# Reading a minibinder interface on a Domibacillus PAS protein

The binder covers a largely hydrophobic patch of strands, flanked by helices and loops, on a PAS fold-4 domain-containing protein from Domibacillus. All structures and binding effects here are computed, not measured.

Target: MDYTYKENNQNINNNTIDYKNLIAGPNRFVFKFVKKDNDFIHTFIEGEFLEKLGLSPSHIIGKSLHEFLPENQANQKHKFYELAWNGVPVNYEGYINGFHYLASLTPVVINSKIIEVNSIAIDITEYRKNSMKIQ

Starting 85-residue minibinder: MSKEKKEKAREIAKELNEILEVLKKYGALELDKPPEDASLEELKNVFVAYFIVAVQMKGGGVNPKKAKKLLKKAEKIAKKLKEAE

Predicted complex (target, then binder):
């Protein structure tokens, strides 16, 4: 299931379109994590949106959620990380430092074993502000 | 921005809204459509959000034929975004 995201991106790129350039951009960041003991450790993070959140890769790589997020936010995100680690692709909304974002977590499966979770966070602040104003 | 670029952006926004309406119908994503004056970068950002949700909809096994159709539509939009810069 997780290979569907990578496979679809690669298949699309091989045919006519470079989706890598569309995925990369100033309003997004990508990240990866693995499960270690009963926690999740971030192994990769990159993208300009991360800087808008007031975060840097050095504060996140090698860290768990609770090491850089307030407890309530970390606890909520940990539940989604667990779903993804158990093979369920997950989308969720988060909020950090005035920004709303959409996170997409996709488990990477090799030989029927989940080896990591590949993820992207997308700035959706402009669309959340408009929705709240409509209400 | 030129008249031509504004018209292309509006066309792209309309096609993105069609994808959003399908995603909302299946409970996969709940967001407002892009604003009428969305820039190309805003449209790219919206496209990426809708694209990754559609990929997960296909990979999650929920209505994979509908997700495949959405991804084919997304391919057309990606080409228009690349052509518009």
């Amino acid at each position: 299931m997780d290979y569907t995201y990578k496979e679809n991106n690669q298949n699309i790129n091989n045919n006519t379109i470079d989706y890598k350039n569309l995925i990369a951009g100033p309003n997004r960041f990508v990240f990866k994590f693995v499960k270690k003991d009963n926690d999740f450790i971030h192994t990769f993070i990159e993208g300009e949106f991360l800087e808008k959140l007031g975060l840097s890769p050095s504060h996140i790589i090698g860290k768990s959620l609770h090491e850089f997020l307030p407890e309530n936010q970390a606890n909520q995100k940990h539940k989604f990380y667990e779903l993804a680690w158990n093979g369920v692709p997950v989308n969720y909304e988060g909020y950090i430092n005035g920004f709303h974002y959409l996170a997409s977590l996709t488990p990477v499966v090799i030989n029927s074993k989940i080896i990591e979770v590949n993820s992207i966070a997308i700035d959706i602040t402009e669309y959340r502000k408009n929705s709240m104003k409509i209400q | 921005m030129s008249k031509e670029k504004k018209e292309k952006a509006r066309e792209i926004a309309k096609e993105l809204n069609e994808i959003l309406e399908v995603l909302k119908k299946y409970g996969a994503l709940e967001l407002d459509k892009p604003p009428e004056d969305a820039s190309l970068e805003e449209l790219k950002n919206v496209f990426v959000a809708y694209f990754i949700v559609a990929v997960q909809m296909k990979g999650g096994g929920v209505n994979p034929k509908k997700a495949k159709k959405l991804l084919k539509k997304a391919e057309k939009i990606a080409k228009k975004l690349k052509e518009a810069e």

Each mutant is made from, and compared with, the template: the best design so far. Substitutions always belong to the binder.

## 1. V48A, K58L

Problem: What do V48A and K58L do in helix 2?

Solution: The mutant ranks far lower. Val48 lay against target Ile23, Arg28 and Ile122, and Lys58 hydrogen-bonded to target Asn8. With no reliable pose, neither substitution can be singled out.

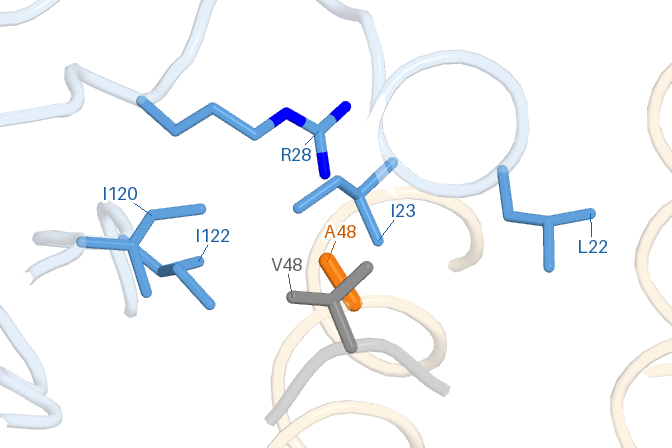
V48A beside target Ile23, Arg28 and Ile122, with the old side chain gray, the new orange and the target blue. Each close-up shows one of several predicted models, with close polar atoms joined by dashes; the description keeps to bonds found in a majority of the models.

## 2. V48L, F51N, E75K

Problem: What about V48L and F51N, with E75K in helix 3?

Solution: Predicted affinity is much lower, and placement is uncertain. Leucine reshapes Val48's packing surface, Phe51 only grazed target Asn9, and Glu75 rested on target Ile17. Any could matter.

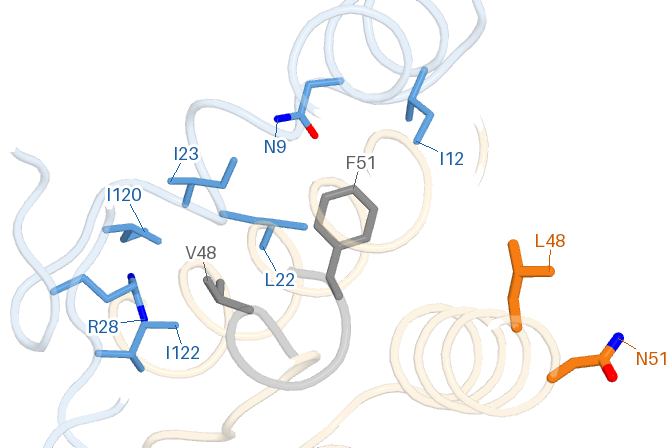
V48L and F51N near target Asn9, Ile23 and Ile122.

## 3. N45Q

Problem: Does one extra methylene matter, as in helix 2's N45Q?

Solution: It is expected to hurt badly, leaving no dependable pose. Asn45 hydrogen-bonded to target Arg28 and the Asp123 backbone; in this template, a longer amide may miss those partners.

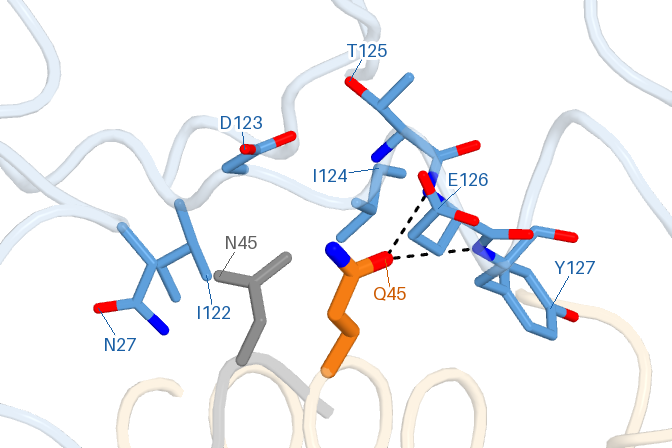
N45Q beside target Ile122 through Tyr127.

## 4. G59Q

Problem: What follows when G59Q adds a side chain late in helix 2?

Solution: This is a better predicted binder and becomes the template. Glycine scarcely reached target Thr4, whereas glutamine meets target Pro89 and may also steady the helix. Binder Leu31 gains target Arg128, while binder Leu29 loses target Leu102.

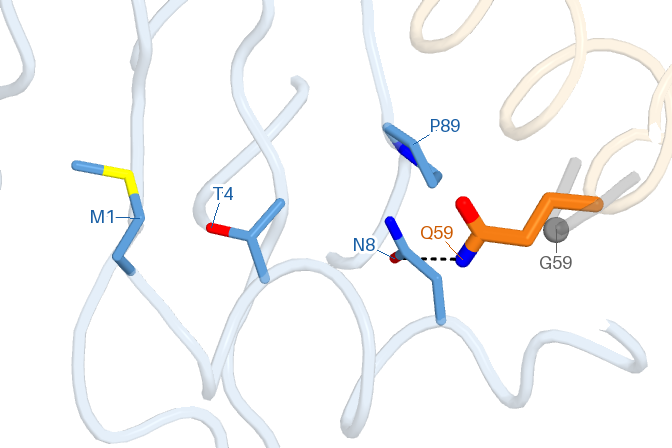
G59Q near target Thr4, Asn8 and Pro89.

## 5. E42V

Problem: How does E42V, removing a charge from helix 2, fare?

Solution: The predicted effect is negative. Glu42 only brushed target Tyr127, and valine finds no lasting partner, so local contacts explain little. The pose shifts, parting binder Leu31 from target Arg128 and binder Glu41 from target Pro26.

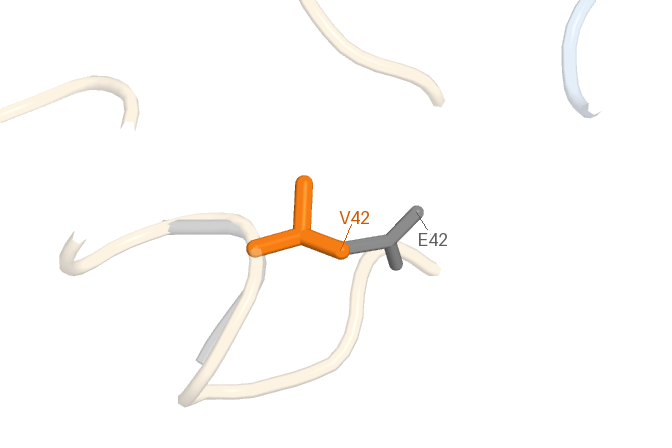
E42V, with no target residue close enough to draw.

## 6. L31Q, A49M

Problem: Suppose L31Q, in the loop before helix 2, accompanies A49M?

Solution: The pair ranks far lower, without a credible pose. Leu31 touched target Ile124 and Arg128, and Ala49 touched target Ile122. Glutamine may be too polar there, or methionine too bulky.

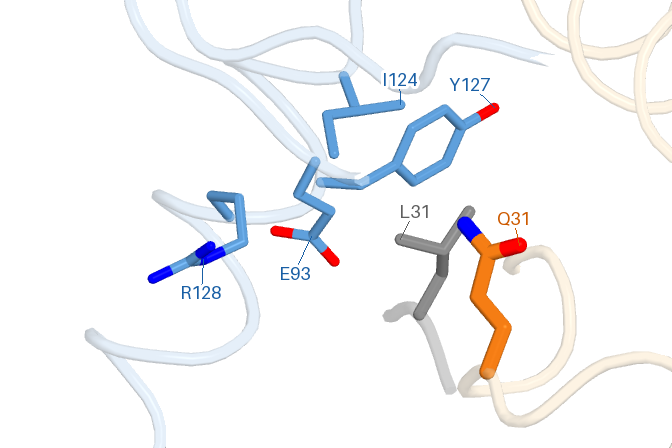
L31Q near target Ile124, Tyr127 and Arg128.

## 7. L31M, V48I, K58E

Problem: What if the conservative L31M and V48I join the charge reversal K58E?

Solution: The result is a much poorer predicted binder that cannot be placed reliably. Lys58 had no stable contact in this template, so suspicion falls on altered packing at binder positions 31 and 48, though charge could contribute.

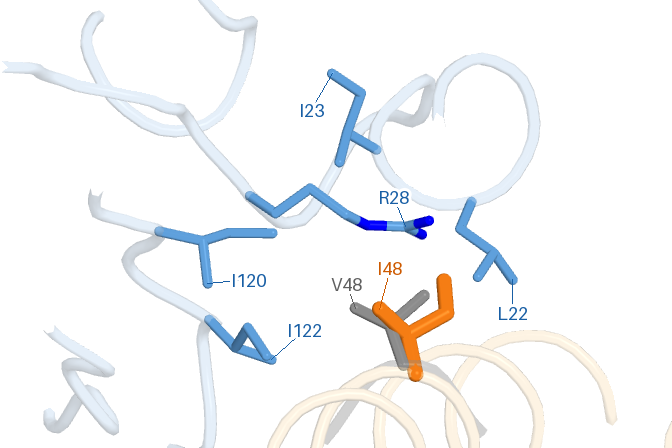
V48I among target Leu22, Arg28 and Ile122.

## 8. P34K, E41Y, A78H

Problem: How do P34K, E41Y and A78H, spanning the loop and two helices, combine?

Solution: Their predicted effect is strongly negative, and the pose is unresolved. Tyrosine cannot keep Glu41's salt bridge to target Arg28. Pro34's contact with target Tyr127 and Ala78's with target Ile17 may also suffer.

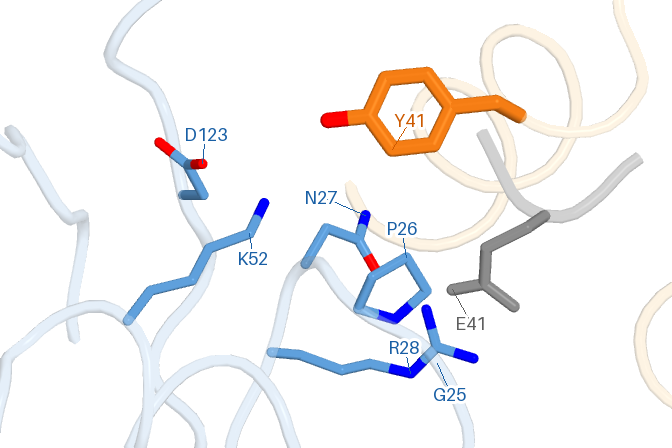
E41Y near target Pro26, Asn27 and Arg28.

## 9. V48A

Problem: What does V48A do alone?

Solution: Predicted affinity is far lower, with no trustworthy pose. Valine reached target Leu22, Arg28 and Ile122, and this template apparently relies on the two methyl groups that alanine lacks.

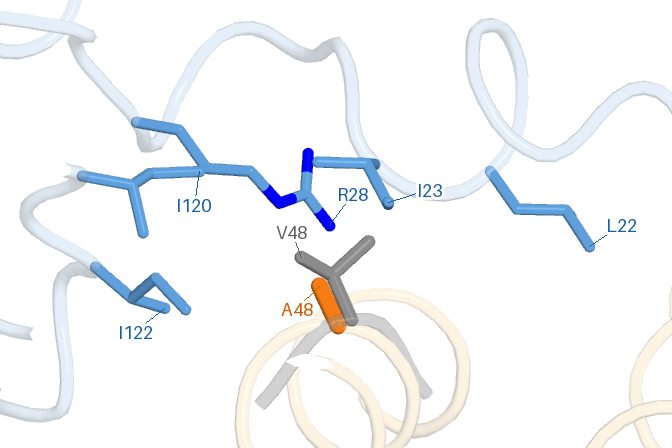
V48A facing target Leu22, Arg28 and Ile122.

## 10. L31W

Problem: How does the loop take a large ring, L31W?

Solution: The mutant ranks lower. Leucine contacted target Ile124 and Arg128; tryptophan covers target Leu102, Ile124 and Tyr127 and hydrogen-bonds to Glu93. Losses elsewhere may outweigh this: binder Asp32 stops packing against target Tyr127, and binder Lys44 loses its hydrogen bond to target Ala24's backbone.

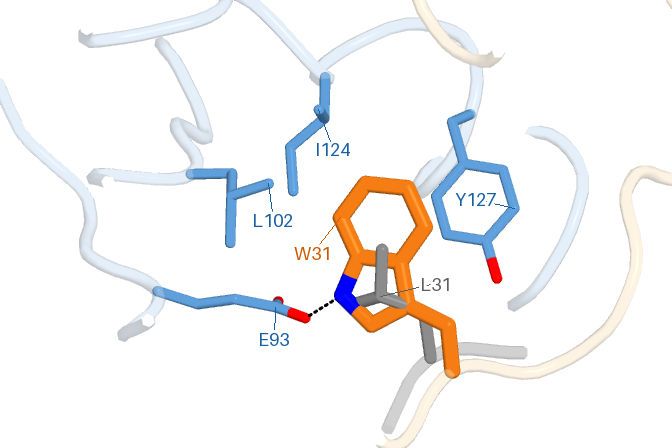
L31W beside target Glu93, Leu102, Ile124 and Tyr127.

## 11. K58L, G60T

Problem: What happens with K58L and G60T at the end of helix 2?

Solution: Predicted affinity is higher, and both enter the template. Neither position had a steady partner; now Leu58 meets target Ile12 and Thr60 meets target Pro89, plausibly burying more nonpolar surface. The binder shifts, and its Ala28 backbone hydrogen-bonds to target Asn91.

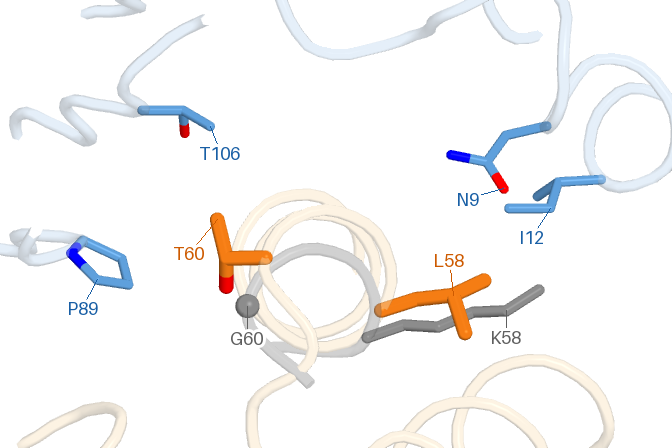
K58L and G60T near target Ile12 and Pro89.

## 12. L31I, V46Y

Problem: Where do L31I and helix 2's V46Y leave the design?

Solution: It ranks far lower and has no convincing pose. Leu31 and Val46 both leaned on target Tyr127, so different branching or added bulk may disturb the fit around that ring.

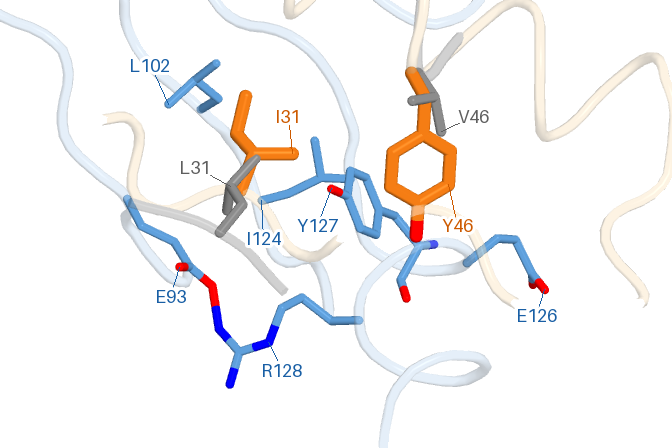
L31I and V46Y around target Ile124 and Tyr127.

## 13. P34G, E42R, A78I

Problem: What should we expect from P34G, E42R and A78I?

Solution: Together they are expected to hurt greatly, and no firm pose emerges. Glu42 touched target Glu126 and hydrogen-bonded to Asn130, an arrangement arginine may disrupt. Glycine may loosen the loop near target Tyr127, and isoleucine may crowd target Ile17.

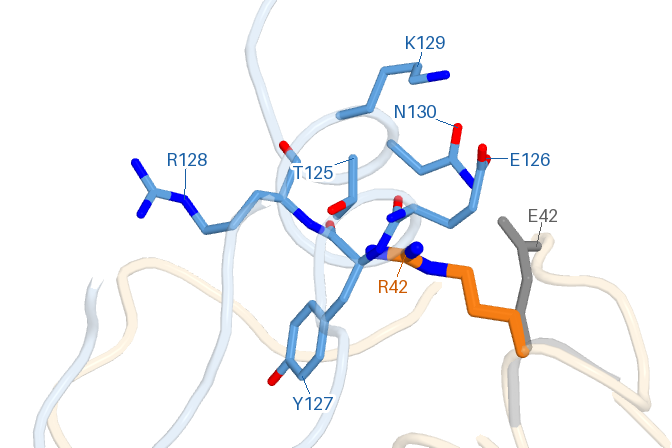
E42R near target Glu126 and Asn130.

## 14. L31W, P35K, V48A

Problem: What comes of combining L31W, P35K and V48A?

Solution: The mutant ranks higher and becomes the template. Trp31 keeps leucine's contact with target Tyr127, adds Leu102 and Ile124, and hydrogen-bonds to Glu93. Binder position 35 moves from target Asn130 to Ile134, and position 48 from target Arg28 to Ile23 and Ile122.

L31W and V48A each ranked lower alone on an earlier template. The pose has shifted, perhaps letting a small side chain sit close against the two isoleucines, but no single substitution can take the credit.

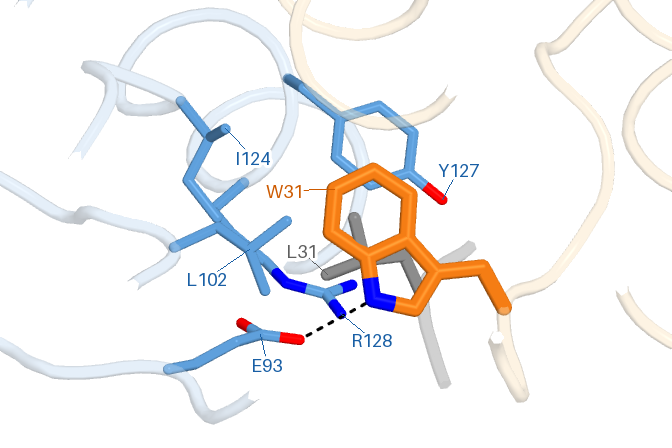
L31W among target Glu93, Leu102, Ile124 and Tyr127.

## 15. D32R, Q56H, L71A

Problem: How does this template respond to D32R, Q56H and L71A?

Solution: Predicted affinity drops sharply, leaving placement in doubt. Helix 2's Gln56 hydrogen-bonded to target Asn91, Ser104, Thr106 and the backbones of Val90 and Leu105, a network histidine probably cannot reproduce. Asp32 bonded to target Tyr127 through its backbone, and Leu71 had no regular target partner, though either substitution could contribute.

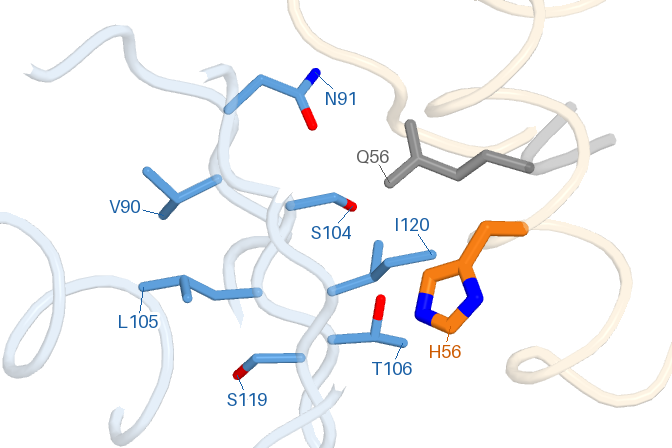
Q56H beside target Asn91, Ser104 and Thr106.

## 16. E41S, N45Q, N63A

Problem: And E41S and N45Q, with N63A in the loop after helix 2?

Solution: The predicted effect is positive, and all three are kept. Ser41 hydrogen-bonds to target Glu126, where glutamate had set like charges together. Gln45 retains asparagine's bonds to the target backbone at Asp123, Thr125, Glu126 and Tyr127. Binder position 63 has no steady contact before or after.

Asn45 had already left target Arg28, which may explain why glutamine is accommodated here, unlike in mutant 3.

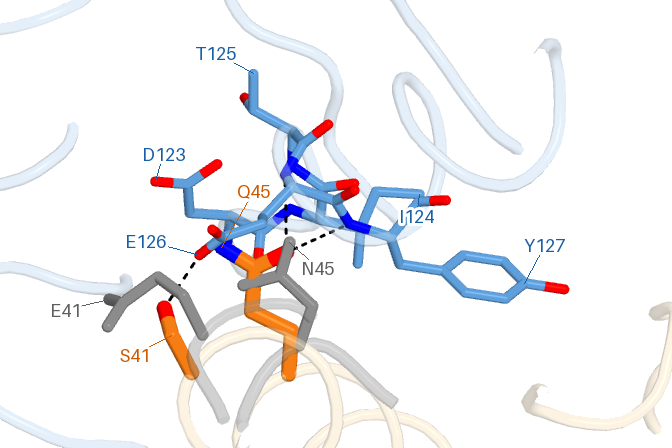
N45Q and E41S along target Asp123 through Tyr127.

## 17. Q45Y, V46F, T60Q

Problem: What do the larger side chains of Q45Y, V46F and T60Q bring?

Solution: They make a far poorer predicted binder with a different pose. Tyr45 lies against target Leu102, Ile124 and Tyr127 but gives up glutamine's backbone bonds, a likely cost. Phe46 loses valine's contact with target Tyr127, while Gln60 keeps target Pro89 and adds Thr106.

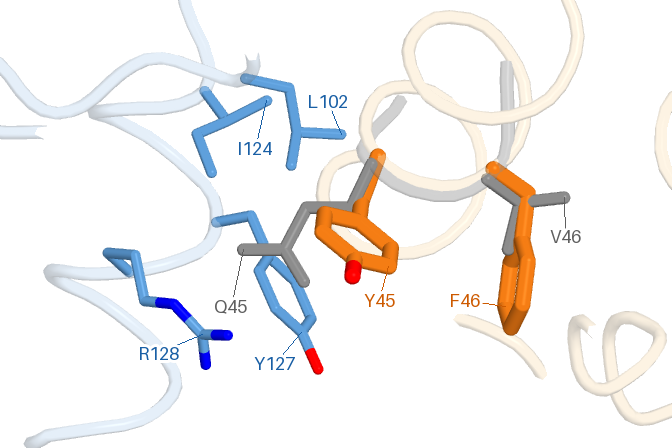
Q45Y and V46F near target Leu102, Ile124 and Tyr127.

## What this target wants

Mutant 16 is the best design, ranking far above the start with a confidently predicted interface. It carries L31W, P35K, E41S, N45Q, V48A, K58L, G59Q, G60T and N63A.

Final sequence: MSKEKKEKAREIAKELNEILEVLKKYGALEWDKPKEDASLSELKQVFAAYFIVAVQMLQTGVAPKKAKKLLKKAEKIAKKLKEAE

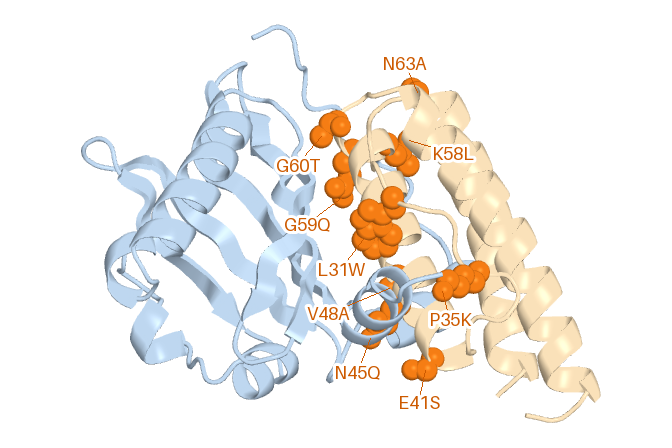
The final complex, with the target pale blue, the binder pale orange and substituted side chains as orange spheres.

The predictions favor two amide anchors on binder helix 2: Gln56 at the target's polar strand site around Asn91, Ser104 and Thr106, and Gln45 along the target backbone from Asp123 to Tyr127. Between them, nonpolar binder residues Phe47, Ala48, Phe51 and Ile52 cover target Tyr19, Leu22, Ile23, Ile120 and Ile122.

Around this core, the favored design sets Trp31 and compact Val46 against target Tyr127, Thr60 against target Pro89, and polar Ser41 and Glu42 beside target Glu126 and Asn130.

The predictions disfavor valine at binder position 42, and combinations that put rings in place of the amide anchors or Val46. They also caution against moving substitutions between templates: Trp31, Gln45 and Ala48 all belong to the best design, yet each ranks lower when introduced alone in an earlier setting.